Mutating a minibinder against the RPN2 subunit of the 26S proteasome

The surface this binder covers is mostly helical, with exposed aliphatic and aromatic side chains lying among charged ones. It belongs to a eukaryotic protein containing the N-terminal domain of 26S proteasome non-ATPase regulatory subunit 1 (RPN2). The binder is a 63-residue miniprotein with three helices. Every structure below is computed, and so is every gain, loss or tie; none is measured.

Target sequence: MPETMVSSAGGLLAMLNESHPLLKQHALYNLNNLVDRFWPEISTSVPIIESLYEDDEFDLHQRQLAALLVSKVFYYLGELNDSLSYALGAGSLFDVSEDSDYVHTLLAKAIDEYASLKSKAAESNSDGAEVDPRLEAIVERLLDNTNKLWELQLNVDD

Starting binder: MRDRDRSRSSSRRRTSREYARLAQERLSGRDDGDKEAEQERYERLFRSGDFRIYLLLVLFGLV

Predicted complex (target, then binder):
């Protein structure tokens, strides 16, 4: 097996079918780093990656790696609703400070979704009007990262 | 008809072949260009100062 060049994601994708969780974790980690180059090839394994995300034998980090990978694949496929849904499942592995088109697009999508859900909650006194806590966590992390609510508070506090 | 065990897997998942088709449509530009325009709009919106103002207005209920 030539070590000098990797020209496809095939070997890593084959590792997702291995029974040992650490081999699967290694593959998911490396596929996340290669997805910008190999997303068409990776897309055929989305059903497997979705199954890994749902697998009770995976720990939280392994599940988050799977969610992040498939979120990125959906981004390249142009399926932004599914992309955001899995980005929520990736939790803290979704890096709100990353300077990438993927993160920027998903953050914009997340804010639109947050605004829509808040608008619906305000219009009706009904029902579990609560926004998904994972979506709220992303919004809070974005605020911490881009900062500064005190600029608005300065107009009020003074 | 009302088989809950089956509805989860069949209604929510595409097959590997369907994903291969979606990828080909994306690469060839045969899918609708609205997806690319939507992605580009979100990316530009996030980089603009207006996005940060919009976020703050949403948080304070002014939108």
């Amino acid at each position: 097996m030539p070590e000098t060049m990797v020209s496809s994601a095939g070997g890593l994708l084959a590792m997702l079918n291995e029974s040992h969780p650490l081999l699967k974790q290694h593959a998911l980690y490396n596929l996340n780093n290669l997805v910008d180059r190999f997303w068409p090839e990776i897309s055929t394994s989305v059903p497997i990656i979705e199954s890994l995300y749902e697998d009770d034998e995976f720990d939280l980090h392994q599940r988050q790696l799977a969610a992040l990978l498939v979120s990125k694949v959906f981004y390249y496929l142009g399926e932004l609703n599914d992309s955001l849904s899995y980005a929520l499942g990736a939790g803290s592995l979704f890096d709100v400070s990353e300077d990438s088109d993927y993160v920027h697009t998903l953050l914009a999508k997340a804010i639109d979704e947050y605004a829509s859900l808040k608008s619906k909650a305000a219009e009706s006194n009904s029902d579990g009007a609560e926004v998904d806590p994972r979506l709220e966590a992303i919004v809070e992390r974005l605020l911490d990262n881009t900062n500064k609510l005190w600029e608005l508070q300065l107009n009020v506090d003074d | 008809m009302r088989d809950r065990d089956r509805s989860r897997s069949s209604s929510r998942r595409r097959t590997s072949r369907e994903y291969a088709r979606l990828a080909q449509e994306r690469l060839s530009g045969r899918d609708d260009g609205d997806k690319e325009a939507e992605q580009e709009r979100y990316e530009r919106l996030f980089r603009s100062g207006d996005f940060r103002i919009y976020l703050l207005l949403v948080l304070f209920g002014l939108v």

Mutations are always in the binder. Each variant is compared with the parent sequence, meaning the best design so far.

1. Ala23→Lys + Lys35→Met + Tyr42→Ile + Phe46→Tyr is predicted to be strongly unfavorable for binding. The variant cannot be placed reliably, so only the old contacts offer clues. Ala23 sits against target Pro40, Lys35 pairs with target Glu79, and Tyr42 lies across target Leu80, Thr105, Ala108 and Lys109 while hydrogen bonding to Asp112. Crowding, a lost salt bridge or the missing tyrosine could each contribute.

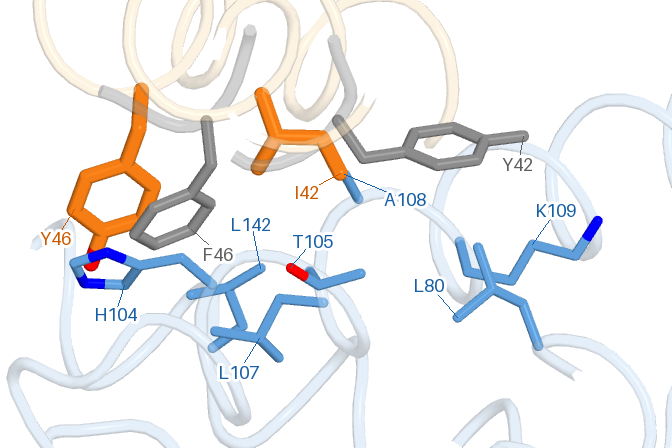
Tyr42→Ile and Phe46→Tyr near target Leu80, His104 and Ala108, with old side chains gray, new ones orange and target residues blue. Dashes in these pictures mark polar contacts in a single prediction; the text goes by what most predictions agree on, which may be fewer bonds.

2. Phe51→Met yields a binder expected to grip about as firmly as the parent sequence. On helix 3, methionine keeps target Ala108 and Ile111 and trades Leu142 for Leu107. This patch seems to accept a flexible hydrophobic chain in place of a ring. With no gain, Phe51 stays.

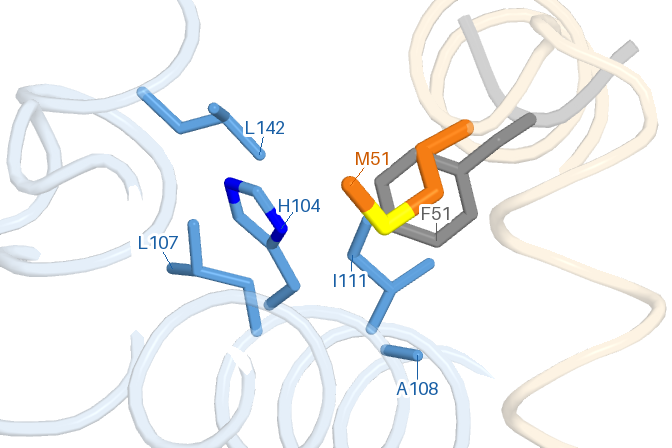
Phe51→Met with target Leu107, Ala108, Ile111 and Leu142.

3. Should Glu38→Asp + Tyr42→Glu + Arg47→Pro be adopted, the predicted hold is far weaker, with no dependable binding mode. All three sit on helix 2. Glutamate would put a negative charge near target Asp112, aspartate has less reach toward target Leu80, and proline removes the salt bridge to target Asp101 and may distort the helix. Their effects cannot be separated.

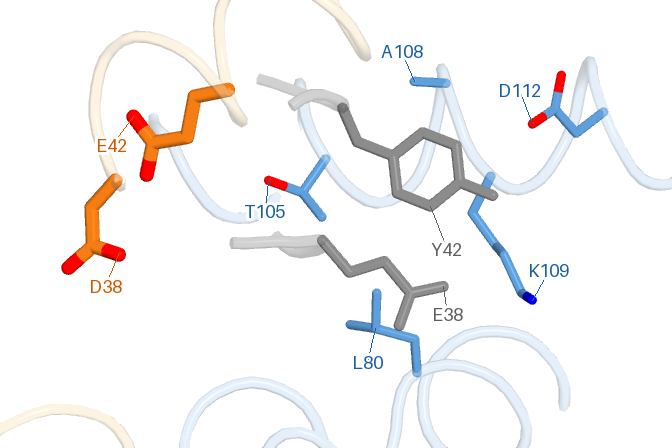
Tyr42→Glu and Glu38→Asp near target Leu80, Lys109 and Asp112, with the variant laid onto the earlier design's pose.

4. For Leu22→Phe + Tyr42→Arg + Arg52→Ala, the computed effect is very unfavorable, and the placement is again uncertain. Leu22 and Arg52 only graze target Leu77 and Thr146, respectively, so suspicion falls on the well-embedded Tyr42. Arginine could in principle pair with target Asp112, but may replace the ring's broad contact poorly.

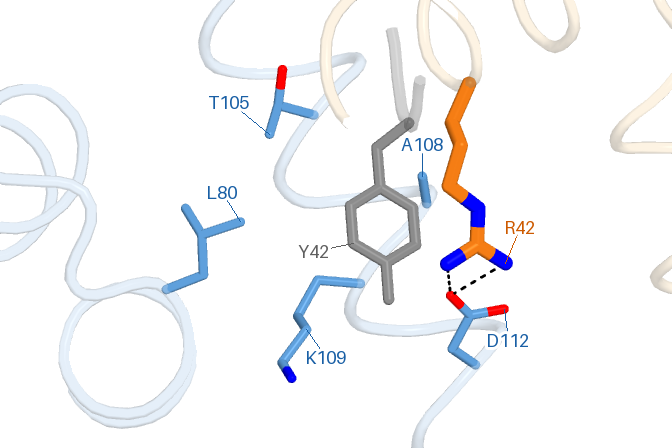
Tyr42→Arg with target Leu80, Ala108, Lys109 and Asp112.

5. Ser11→Gly + Gln39→Val + Phe46→Tyr gives a firmer predicted grip and becomes the parent sequence. Val39 keeps target Leu80 but gives up glutamine's contact and backbone hydrogen bond with target Tyr75. Tyr46 meets target His104 and Leu107 as phenylalanine does, and loop position 11 stays unengaged. Binder Arg26 gains a hydrogen bond to the target's Leu77 backbone. Valine may suit its leucine neighbor, but the contacts do not clearly explain the gain.

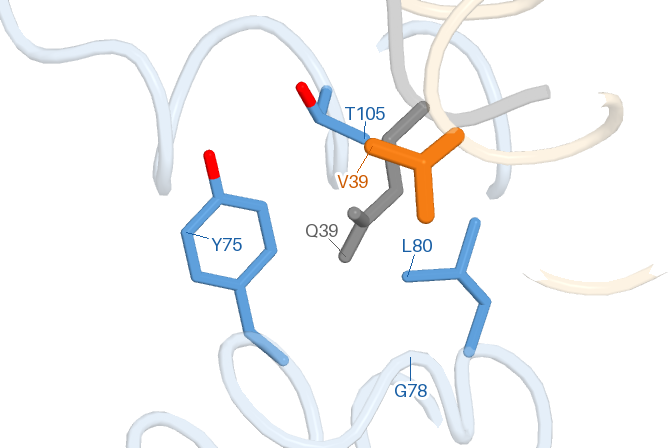
Gln39→Val with target Tyr75, Gly78 and Leu80.

6. With Glu43→Ala + Tyr54→Lys + Leu59→Ile, the target is modelled as held about equally tightly. Ala43 removes a like charge near target Asp101. Lys54 still touches target Ile111 and turns the hydrogen bond to Asp112 into a salt bridge, while Ile59 keeps target Leu143 and swaps Tyr114 for Val139. These exchanges may cancel, and none is kept.

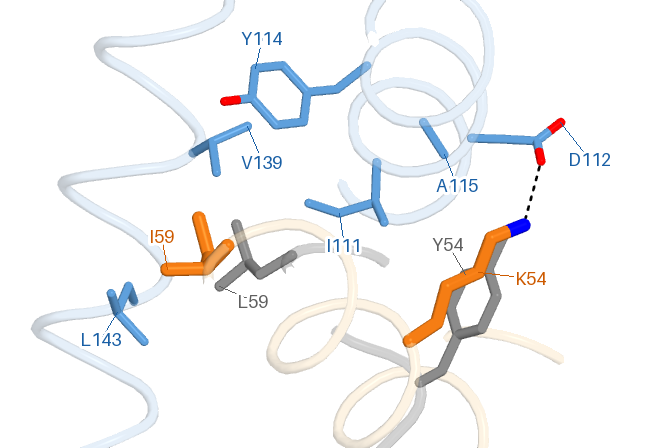
Tyr54→Lys and Leu59→Ile with target Ile111, Asp112, Val139 and Leu143.

7. Arg26→Tyr + Lys35→Glu + Arg52→Lys comes out heavily unfavorable for predicted binding, leaving no trustworthy complex. On helix 1, Arg26 rests against target Trp39 and hydrogen bonds to the Tyr76 and Leu77 backbone, an arrangement tyrosine is unlikely to copy. Glu35 would face target Glu79 with the same charge. Lys52 may also lose arginine's contacts with target Thr146, Trp150 and Gln153.

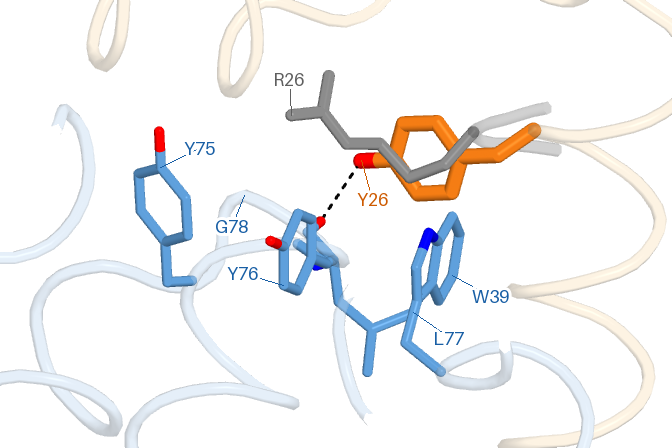
Arg26→Tyr with target Trp39, Tyr76 and Leu77.

8. Glu36→Ser + Val39→Gln + Glu43→Pro + Tyr46→Phe produces a binder expected to grip less firmly. The two reversions bring Gln39 back to target Tyr75 and let Phe46 reach target Ala108, while position 36 stays off the interface. Pro43 touches target Asp101 but may strain helix 2. Elsewhere, the salt bridges from binder Arg14 to target Glu79 and binder Glu38 to target Lys109 disappear, though binder Arg47 gains one to target Asp99.

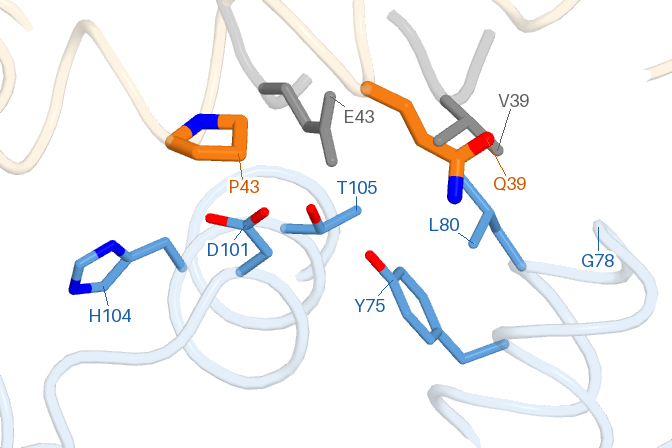
Val39→Gln and Glu43→Pro with target Tyr75, Leu80 and Asp101.

9. Adopting Arg13→Lys + Glu43→His + Leu45→Met + Arg47→Gln tightens the predicted hold, and all four carry forward. His43 hydrogen bonds to target Asp101, replacing a likely repulsion, and Met45 keeps the contact with target Ala108. The gain comes despite positions 13 and 47 losing their salt bridges to target Glu54 and Asp101. Histidine is a plausible cause, though it is not tested alone.

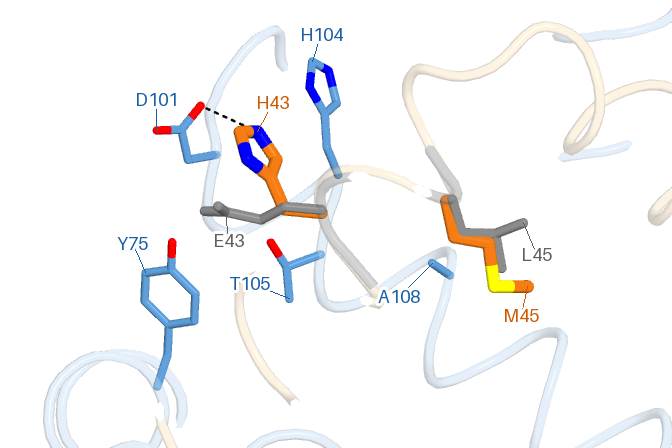
Glu43→His and Leu45→Met with target Asp101, His104 and Ala108.

10. Arg52→Pro is favorable for computed binding and joins the parent sequence. Arginine by now only brushes target Gln153, whereas proline nestles against target Thr146 and Trp150. Its compact ring probably suits the tryptophan surface, and proline is often tolerated this near the start of a helix. As a lone mutation, it earns the credit.

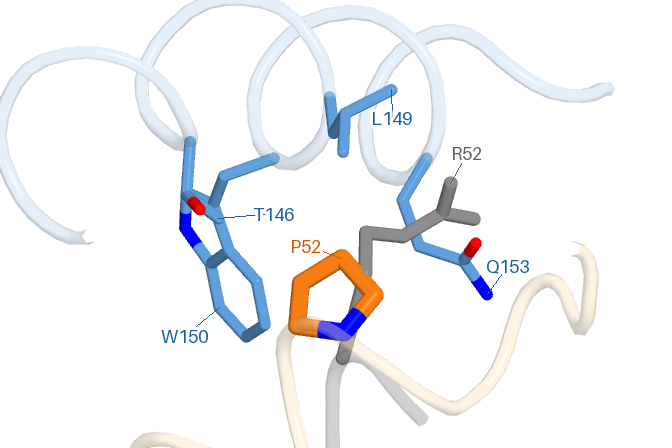
Arg52→Pro with target Thr146, Trp150 and Gln153.

11. Tyr19→Thr + His43→Tyr + Leu59→Met leaves a far weaker predicted grip and no reliable placement. Tyr19 on helix 1 covers target Ser43, Val46, Pro47, Phe74 and Leu77, a patch threonine is probably too small to span. The histidine's bond to target Asp101 and the leucine's contacts with target Tyr114 and Leu143 are also at stake.

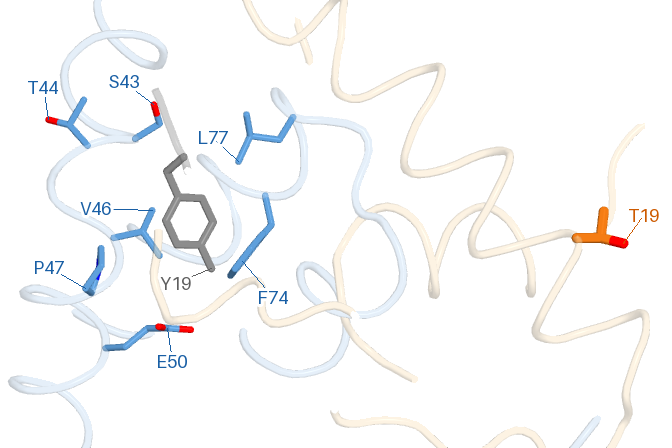
Tyr19→Thr near target Val46, Pro47, Phe74 and Leu77, with the variant laid onto the earlier design's pose.

12. If Gly33→Pro + Glu36→Ala + Leu59→Phe goes in, the target is predicted to be held more tightly, so this becomes the parent sequence. Phe59 keeps target Leu143, loses Tyr114 and gains a hydrogen bond from its own backbone to target Lys118. Neither helix 2 mutation makes steady contact, though both might stabilize that helix. The ring cannot take sole credit.

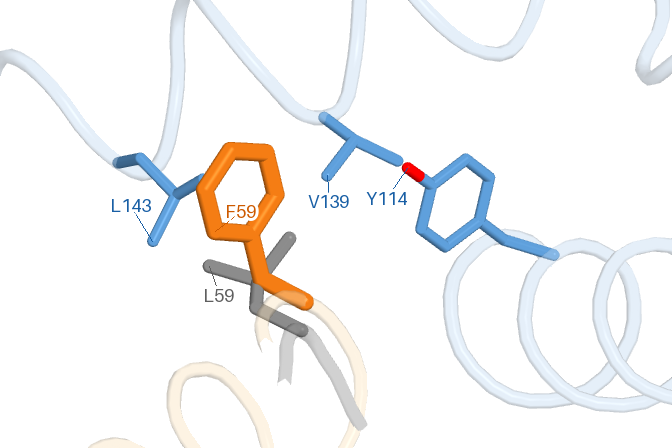
Leu59→Phe with target Tyr114, Val139 and Leu143.

13. Ser16→Ala is neutral in the binding prediction, and serine stays. Alanine still touches target Thr44 but cannot hydrogen bond to its backbone. That bond seems dispensable, or is perhaps offset by alanine's preference for helices.

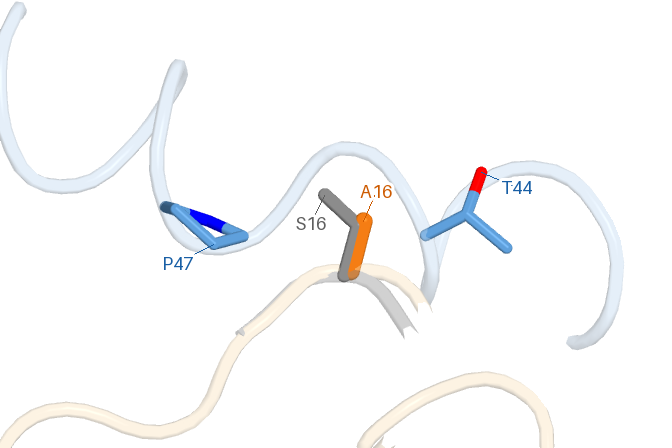
Ser16→Ala with target Thr44 and Pro47.

14. Ser7→Thr + Ser9→Lys + Phe60→Leu makes a binder expected to grip about as firmly, and is not kept. Lys9, in the N-terminal loop, merely skims target Asp82. Positions 7 and 60 have no lasting target contact before or after, which fits the tie.

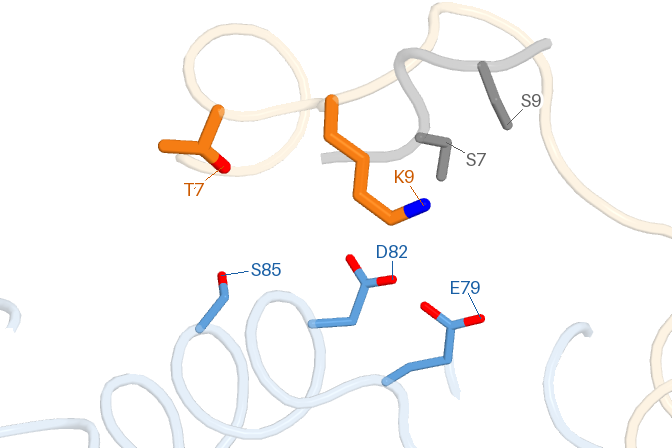
Ser9→Lys and Ser7→Thr near target Glu79, Asp82 and Ser85, with the old binder laid onto the new pose.

15. With Arg6→Leu + Ser16→Asn + Tyr46→Gln, the modelled hold weakens. Leu6 only grazes target Ser85, and Asn16 preserves the bond to target Thr44 while adding Pro47. Gln46 keeps target His104 but loses Leu107, suggesting a ring serves better here. Binder Tyr19 also loses target Ser43, and binder Gln47 loses a hydrogen bond it has since formed with target His104.

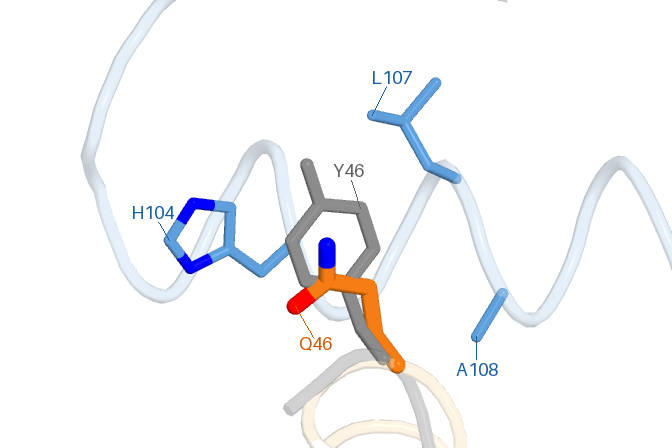
Tyr46→Gln with target His104, Leu107 and Ala108.

16. Pro52→Arg + Leu56→Ile + Phe59→Leu is unfavorable for predicted binding. Arg52 meets target Leu149 instead of Trp150, which Ile56 now touches. Leu59 keeps target Leu143 but lacks the backbone bond to Lys118, and binder Leu55 slips off that same leucine. The loss agrees with the earlier benefit of Pro52, though the other mutations may contribute.

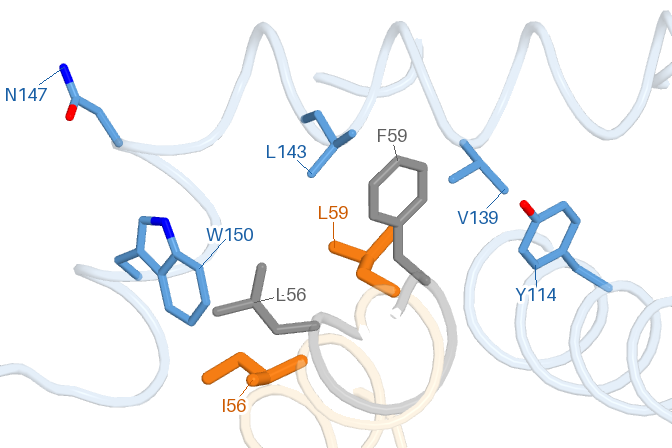
Phe59→Leu and Leu56→Ile with target Tyr114, Leu143 and Trp150.

17. Tyr19→Asn + Leu22→Tyr + Tyr46→Leu + Tyr54→Lys yields a far weaker expected grip, with no credible bound arrangement. Tyr22 adds bulk near target Leu77, and the rings at 19, 46 and 54 all go. Lys54 appears in a neutral combination in variant 6, so small, polar Asn19 over the largely hydrophobic patch around target Phe74 is a likelier culprit, perhaps alongside Leu46.

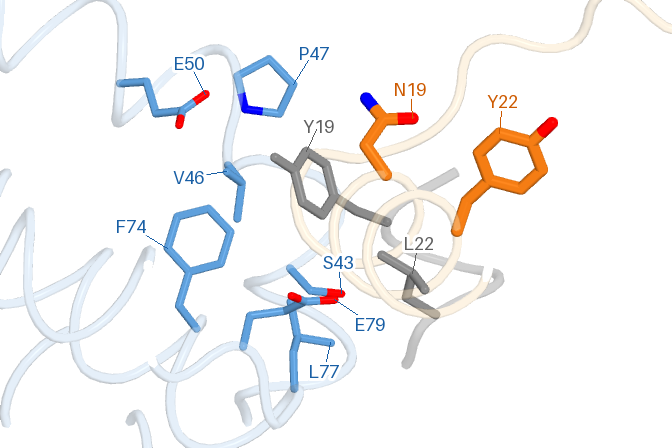
Tyr19→Asn and Leu22→Tyr near target Val46, Phe74 and Leu77, with the variant laid onto the earlier design's pose.

The best design overall is variant 12, which includes the mutations of variants 5, 9 and 10. It is predicted to bind far better than the start, through a confidently modelled interface.

Final binder: MRDRDRSRSSGRKRTSREYARLAQERLSGRDDPDKAAEVERYHRMYQSGDFPIYLLLVFFGLV

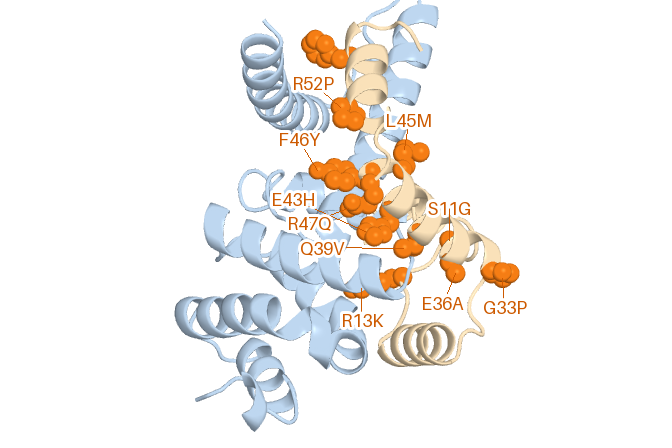
The final complex, with the target pale blue, the binder pale orange and side chains that differ from the start as orange spheres.

So what does this target want? On binder helix 1, the predictions favor Tyr19 over target Val46, Pro47, Phe74 and Leu77, with Ala23, Arg26 and Leu27 covering target Trp39 and Pro40. On helix 2, they favor Tyr42 spanning target Leu80 to Asp112, Val39 beside that leucine, His43 bonding to target Asp101, an aromatic ring at 46 for target Leu107, and Lys35 opposite target Glu79. On helix 3, they favor hydrophobic side chains at 51, 55, 58 and 59 along target Ile111, Tyr114 and Leu143, with Pro52 against target Trp150. Only that proline is a gain shown in isolation.

The predictions tolerate methionine at binder position 51 and alanine at 16. They argue against replacing Tyr19 or Tyr42, placing acids opposite the target's acidic residues, or putting proline in the middle or end of helix 2, although each warning comes from combined mutations.